User: How does this minibinder sit on darcynin, from Pseudomonadota?

Target: MNTAPETVTLFMLVKANRSWLDASADERQRNIATHLAPLLTQYEGALRLRYFDTEFYSARISDIWIWEAANHAVWQGFTEALRDTPFWNDFFEIKEILQGVEAQHL

Starting design: SDDEKIKAVSAVLKKVLEAGEPNDARYAYKDFFEANEELQFNPKKQELQHAMSVFFNAGGGEEKRRALEALLAVASQ

Co-folded model of the target and the binder:
């Protein structure tokens, strides 16, 4: 039996801007390949993403990005890099970044 | 009534989608429900929101066509 590492789970609640909503599928894929995929590869094994499209379910939140980082240093390094991409600066307005601890007794 | 409001926006969405203007439908939907947040739990809105999501996330070809047909059916209720 292994003790789980002290991972951090972060819920990034965002609202897509027109620059993302108006983009073609090809433009979206190019921006992912250019700006996001290299970061995900750099942090492979230390950072995992689950992505949920909530655009039509919530007026306030269009997407929820659930990040699982091995530790806070990984999260800090990743977000410093992400802040330099259009995903942080242009395509989405970040409404909240919530951190939580998984409940053990439900 | 709240159901009449959703029926009205659904009629607009149906017309715009049938005209082949899905991005205009996306914005009409978003504008309407941003202005009418109290409708978020209405059962008609809940059915519509899922059909919209399935359509806009569908791949091309037959999947997209079937998703559009399902959305138009929901919007016609």
């Amino acid at each position: 039996m292994n003790t789980a590492p002290e991972t951090v789970t972060l819920f990034m609640l965002v609202k897509a801007n027109r620059s993302w909503l108006d983009a073609s599928a090809d433009e979206r894929q190019r921006n992912i390949a250019t700006h996001l995929a290299p970061l995900l590869t750099q942090y492979e094994g230390a950072l995992r993403l689950r992505y949920f499209d909530t655009e039509f379910y919530s007026a306030r939140i269009s997407d929820i990005w659930i990040w699982e980082a091995a530790n806070h240093a990984v999260w800090q390094g990743f977000t410093e890099a992400l802040r330099d991409t259009p995903f942080w600066n242009d395509f989405f307005e970040i409404k909240e970044i919530l951190q939580g601890v998984e409940a053990q007794h439900l | 009534s709240d159901d009449e409001k959703i029926k009205a926006v659904s009629a607009v969405l149906k017309k715009v989608l049938e005209a082949g203007e899905p991005n205009d439908a996306r914005y009409a939907y978003k504008d309407f429900f941003e202005a009418n947040e109290e409708l978020q739990f209405n059962p008609k809105k809940q059915e519509l929101q899922h059909a919209m999501s399935v359509f806009f996330n569908a791949g091309g070809g037959e999947e997209k066509r079937r998703a559009l047909e399902a959305l138009l059916a929901v919007a016609s209720q």

Expert: Binder helices 2 and 3 surround the target's F56 and Y57 loop. Helix 2 also reaches target K15, R18, L21, D22 and E55, while helix 3 reaches target D53. All structures and outcomes here are computed, and none is tested experimentally. Each candidate is compared with the incumbent, the best design so far.

User: Binder R26 forms a salt bridge with target E55 and lies against target F56, near the like-charged target R28. Tell me whether R26H affects binding.

Expert: It seems to: predicted binding weakens sharply, and the binder cannot be placed reliably. Histidine probably lacks the reach and charge to pair with E55.

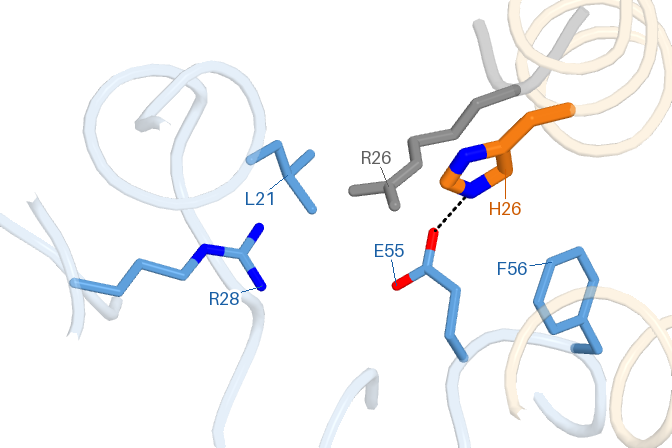
R26H near target L21, R28, E55 and F56, with the old side chain gray, the new orange and target residues blue. Throughout, dashed lines are the polar contacts of just the one model drawn; the text follows the consensus of the predictions, so the two can differ.

User: Binder Y29 rests against target F56 and hydrogen-bonds to its backbone; binder E34 pairs with target K15. Does Y29F with E34R help or hurt?

Expert: It hurts the prediction badly, leaving the pose uncertain. Losing the hydroxyl or putting a positive charge beside K15 could each be responsible.

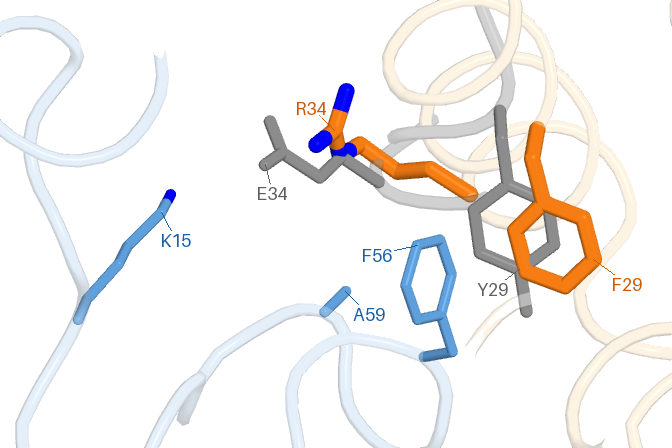
Y29F and E34R near target K15, F56 and A59.

User: Binder H50 hydrogen-bonds to target Y57. Does H50D make a better binder?

Expert: No, a much worse one is predicted, with no dependable placement. Aspartate may be too short to replace the ring.

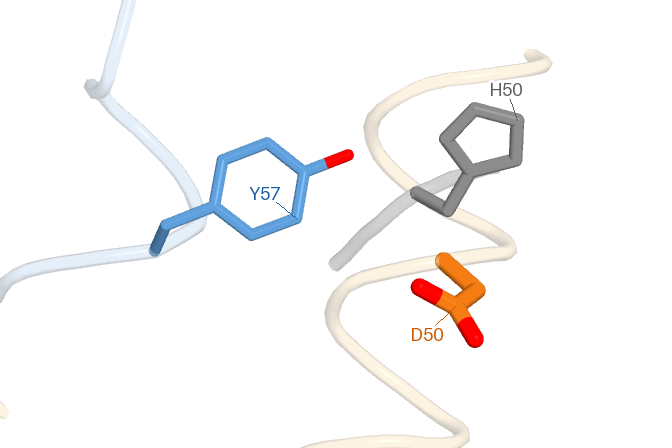
H50D beside target Y57.

User: Rate E34D, at the binder's salt bridge to target K15: helps, hurts, or neutral?

Expert: It hurts in the model, and the pose is doubtful. The charge is unchanged, so glutamate's extra length probably matters.

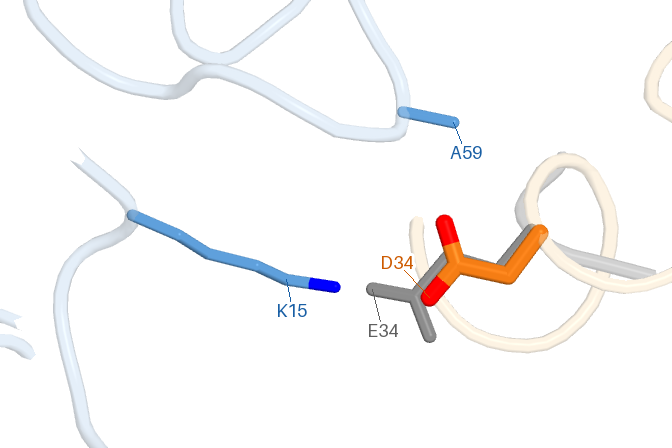
E34D near target K15 and A59.

User: Binder N57 hydrogen-bonds to target D53. Good or bad for binding: N57R?

Expert: Good, by prediction. Arginine lies along D53 and forms a salt bridge, a plausible source of the gain. This becomes the incumbent.

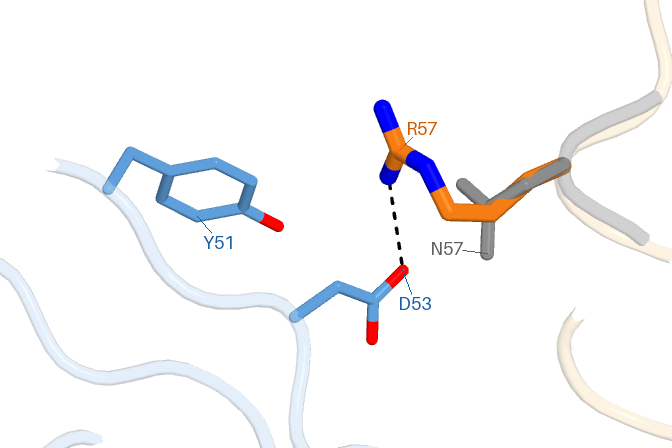
N57R near target Y51 and D53.

User: Binder R26 now also hydrogen-bonds to target L21's backbone, and binder S53 touches target F56 and Y57. Is the R26M, S53D variant a poorer binder than the incumbent?

Expert: Yes, far poorer as modelled, with no trustworthy pose. Methionine cannot form a salt bridge, and aspartate brings charge against aromatic rings; either might be costly.

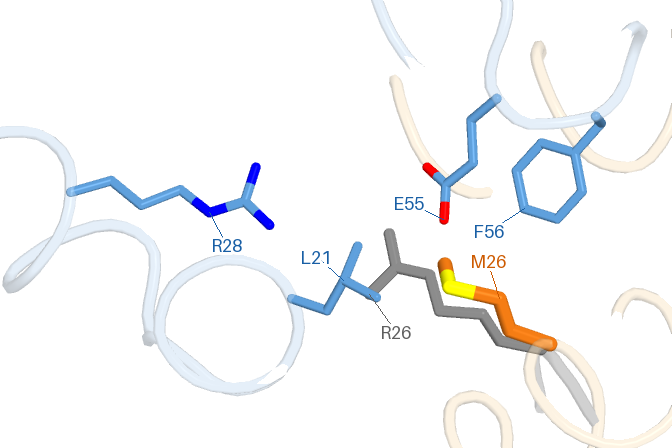
R26M in superimposed designs, near target L21, R28, E55 and F56.

User: Binder N23 hydrogen-bonds to target D22, while binder V54 has no lasting contact. Tell me whether N23Q with V54A affects binding.

Expert: It seems to: predicted binding improves. Q23 keeps the D22 bond and adds one to target L21's backbone, while binder Y27 settles against D22. A54 stays out of contact. Glutamine's reach may explain the gain, though neither change is tested alone. Both carry forward.

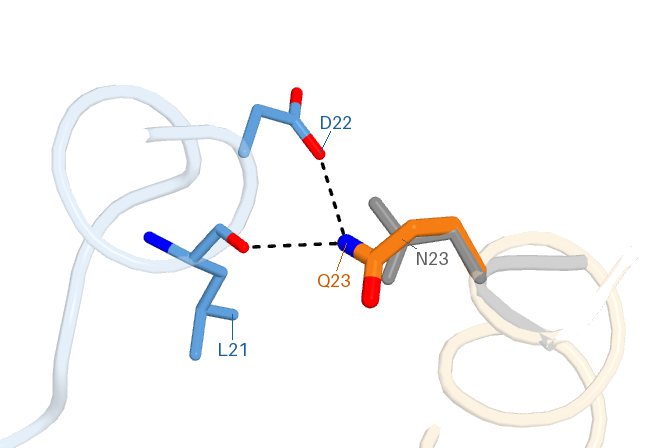
N23Q near target L21 and D22.

User: In this incumbent, binder H50 both leans on target Y57 and hydrogen-bonds to it. Does H50D help or hurt here?

Expert: It hurts predicted binding greatly. D50 loses steady contact and the binder shifts, with its K30 now lying against target E55. The histidine ring likely helps seat helix 3.

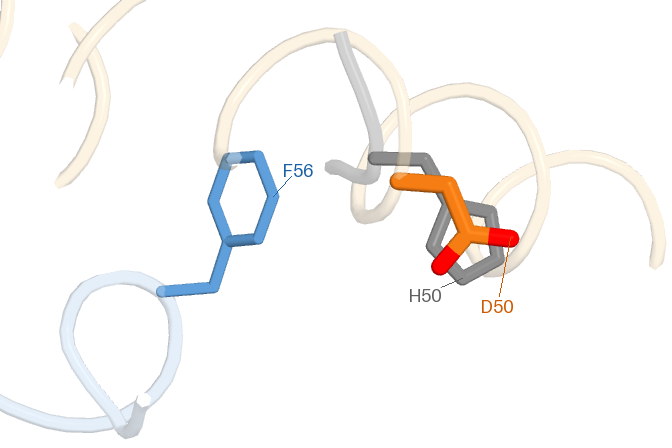
H50D in superimposed designs, with target F56.

User: Binder K44 makes no consistent target contact. Does K44A make a better binder?

Expert: No, it is predicted to be far worse. A44 is also out of contact, and binder R57 no longer lies snugly against target D53. The contacts do not explain so large a drop.

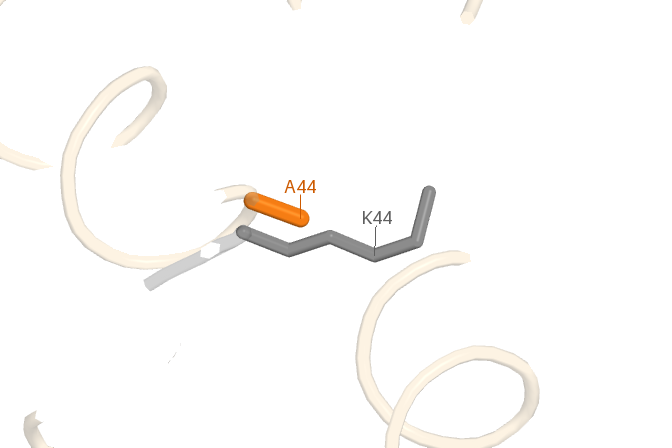
K44A, with no target residue close enough to draw.

User: Binder R57 rests against target D53 in a salt bridge. Rate R57V: helps, hurts, or neutral?

Expert: It hurts, the model says. Valine only grazes D53, and binder Q40 loses its hydrogen bond to target Y57's backbone. A short, nonpolar side chain seems a poor partner for aspartate.

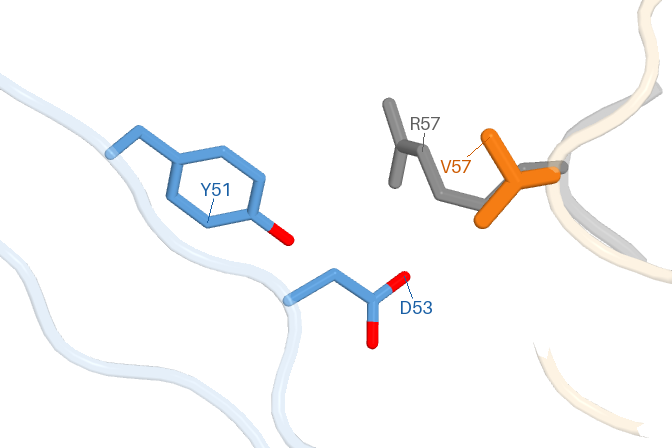
R57V near target Y51 and D53.

User: Good or bad for binding: Y29W, where the binder's tyrosine meets target F56's ring and backbone?

Expert: Very bad, by prediction, although tryptophan keeps both interactions. Binder R26 trades target F56 for L21, and binder F33 gains target Y57 and S58. Binder Y27 loses packing with target D22, and binder Q40 loses its backbone bond. The larger ring may displace its neighbors.

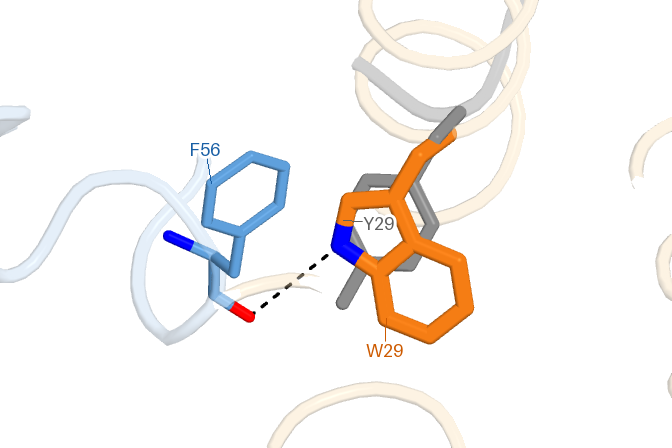
Y29W beside target F56.

User: Binder Q23 hydrogen-bonds to target D22 and L21's backbone. Is the Q23R variant a poorer binder than the incumbent?

Expert: Yes, it is expected to be much poorer. Arginine forms a salt bridge with D22 but loses the backbone bond. A compact amide apparently fits better than an opposite charge.

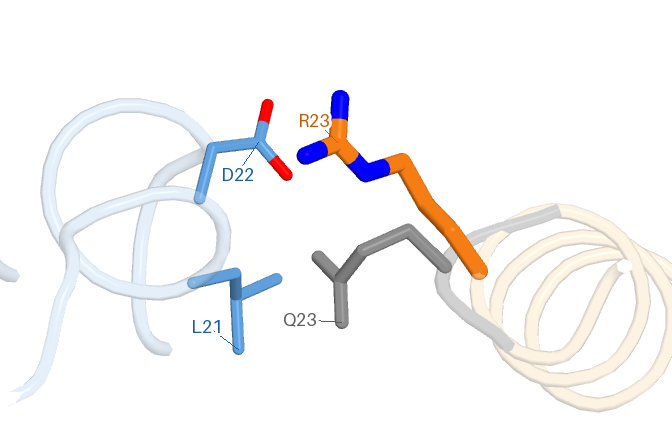
Q23R near target L21 and D22.

User: Binder Y27 covers target R18, L21 and D22, hydrogen-bonding to D22; binder S53 touches target F56 and Y57. Tell me whether Y27W with S53Q affects binding.

Expert: It seems to: modelled binding weakens. W27 keeps those interactions except the D22 packing. Q53 adds hydrogen bonds to target D53 and F56's backbone, and binder K30 presses against target L21 and E55. These gains do not explain the decline; added bulk at either position might.

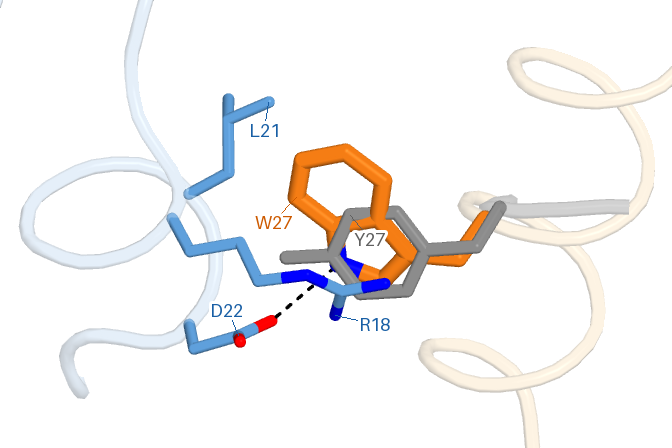
Y27W near target R18, L21 and D22.

User: Binder Q40 hydrogen-bonds to target Y57's backbone, and binder R57 pairs with target D53. Does Q40E with R57N help or hurt?

Expert: Neither, as computed, so the incumbent stays. E40 merely brushes target Y57, S58 and A59, while N57 hydrogen-bonds to D53. Binder K45 picks up a bond to Y57's backbone, perhaps compensating.

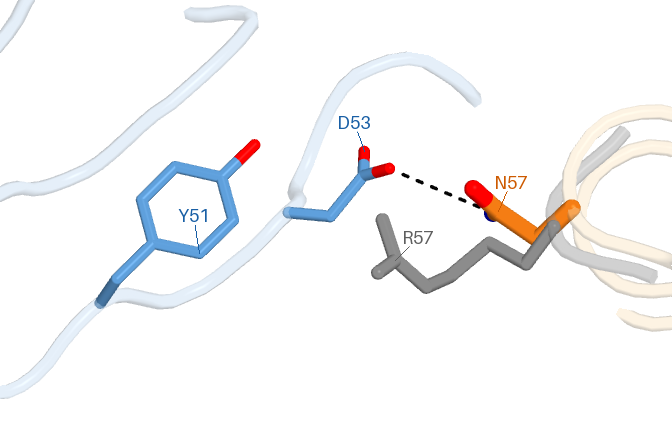
R57N near target Y51 and D53.

User: Binder F56 sits against the target's own F56, and binder R57 against target D53. Does F56L with R57M make a better binder?

Expert: No, a far worse one is predicted, with its position unresolved. An aromatic side chain and a positive charge disappear together, so their effects cannot be separated.

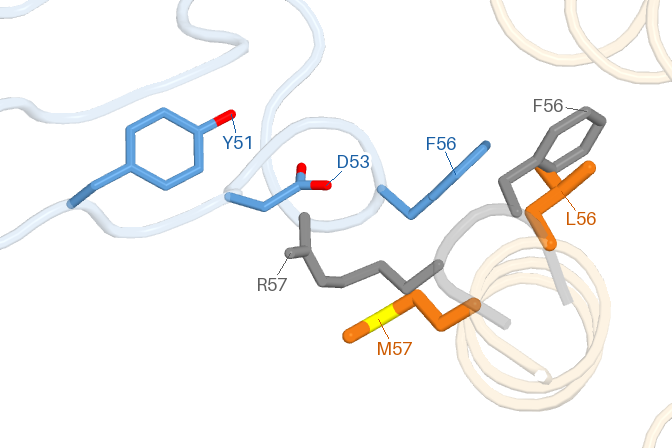
F56L and R57M near target Y51, D53 and F56.

User: Binder Y29 bonds to target F56's backbone, and binder E37 skims target A59. Rate Y29F with E37R: helps, hurts, or neutral?

Expert: It hurts the prediction severely, and no reliable pose emerges. Both candidates containing Y29F fare badly, suggesting the hydroxyl matters, but each also reverses a charge.

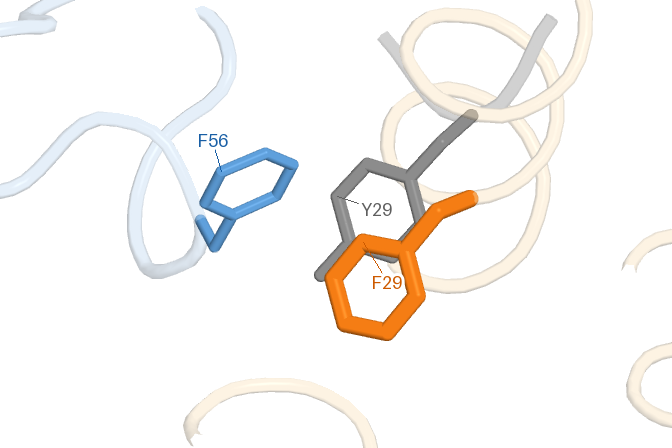
Y29F beside target F56.

User: Binder K30 forms a salt bridge with target E55, and binder Q40 bonds to target Y57's backbone. Good or bad for binding: K30L with Q40E?

Expert: Bad, in the model. L30 makes only glancing contact with target L21 and E55, and E40 has no stable contact. The lost salt bridge is a likely cause, since Q40E is tolerated earlier, albeit alongside another change.

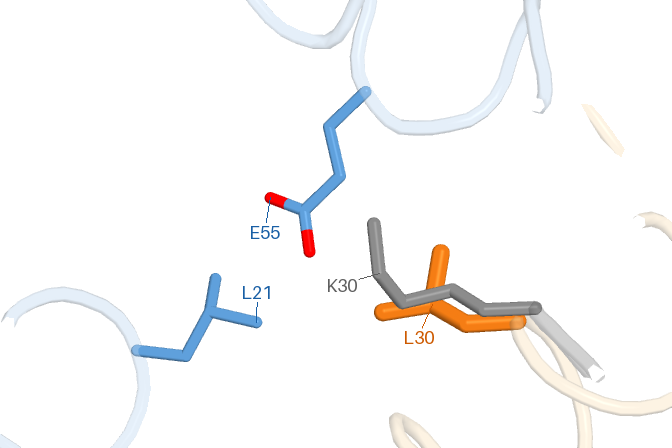
K30L near target L21 and E55.

User: Binder K45 lightly brushes target F56 and Y57, and binder M52 lies against target F56. Is the K45V, M52L variant a poorer binder than the incumbent?

Expert: No, it is predicted to be better, and becomes the incumbent. V45 makes no regular contact, while L52 stays against F56. Binder F33 gains packing with target Y57 and S58, and binder K30 with target E55, though binder S53 loses F56. Leucine may seat the ring better, but either change could be responsible.

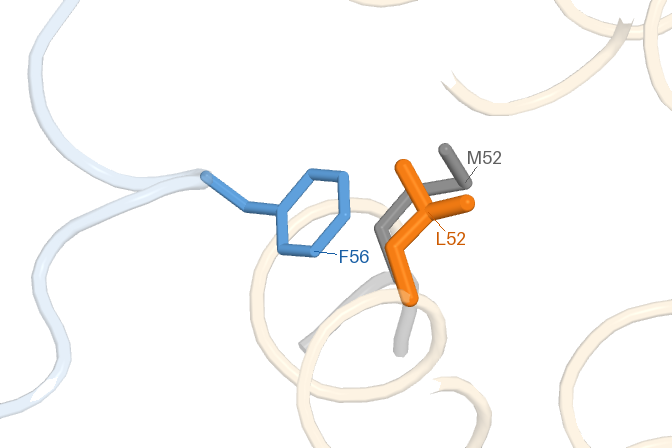
M52L beside target F56.

User: Which design is best overall?

Expert: That one, carrying N23Q, K45V, M52L, V54A and N57R. Its predicted interface is confident and far better than the starting one.

Final design: SDDEKIKAVSAVLKKVLEAGEPQDARYAYKDFFEANEELQFNPKVQELQHALSAFFRAGGGEEKRRALEALLAVASQ

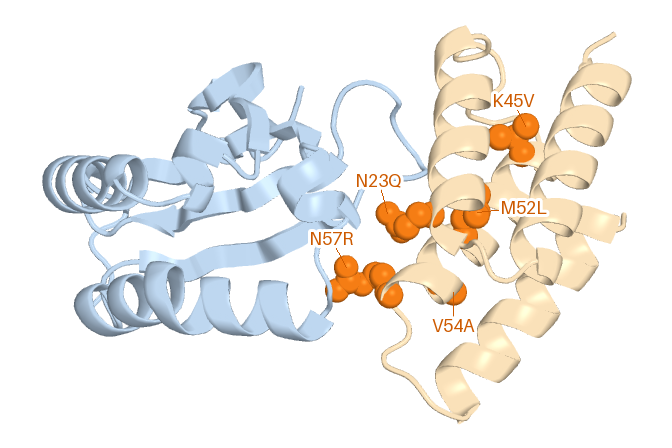
The final complex, target pale blue and binder pale orange, with side chains that differ from the start as orange spheres.

User: What does this target want from a binder?

Expert: The predictions favor enclosing target F56 and Y57 with aromatic and nonpolar side chains: binder Y29, F33, L52 and F56, supported by Q49 and a small S53. Binder H50 hydrogen-bonds to Y57, while binder Y29 and Q40 bond to the loop's backbone.

Around that core, they favor long, charged side chains: binder R26 and K30 for target E55, E34 for target K15, and R57 for target D53, although asparagine can also serve there. Near target L21 and D22, they favor binder Q23 and Y27.

They disfavor histidine at binder position 26, aspartate at 34 or 50, valine at 57, tryptophan at 29 and arginine at 23. Alanine at 44 also fares badly, so a position without target contacts is not necessarily free to change.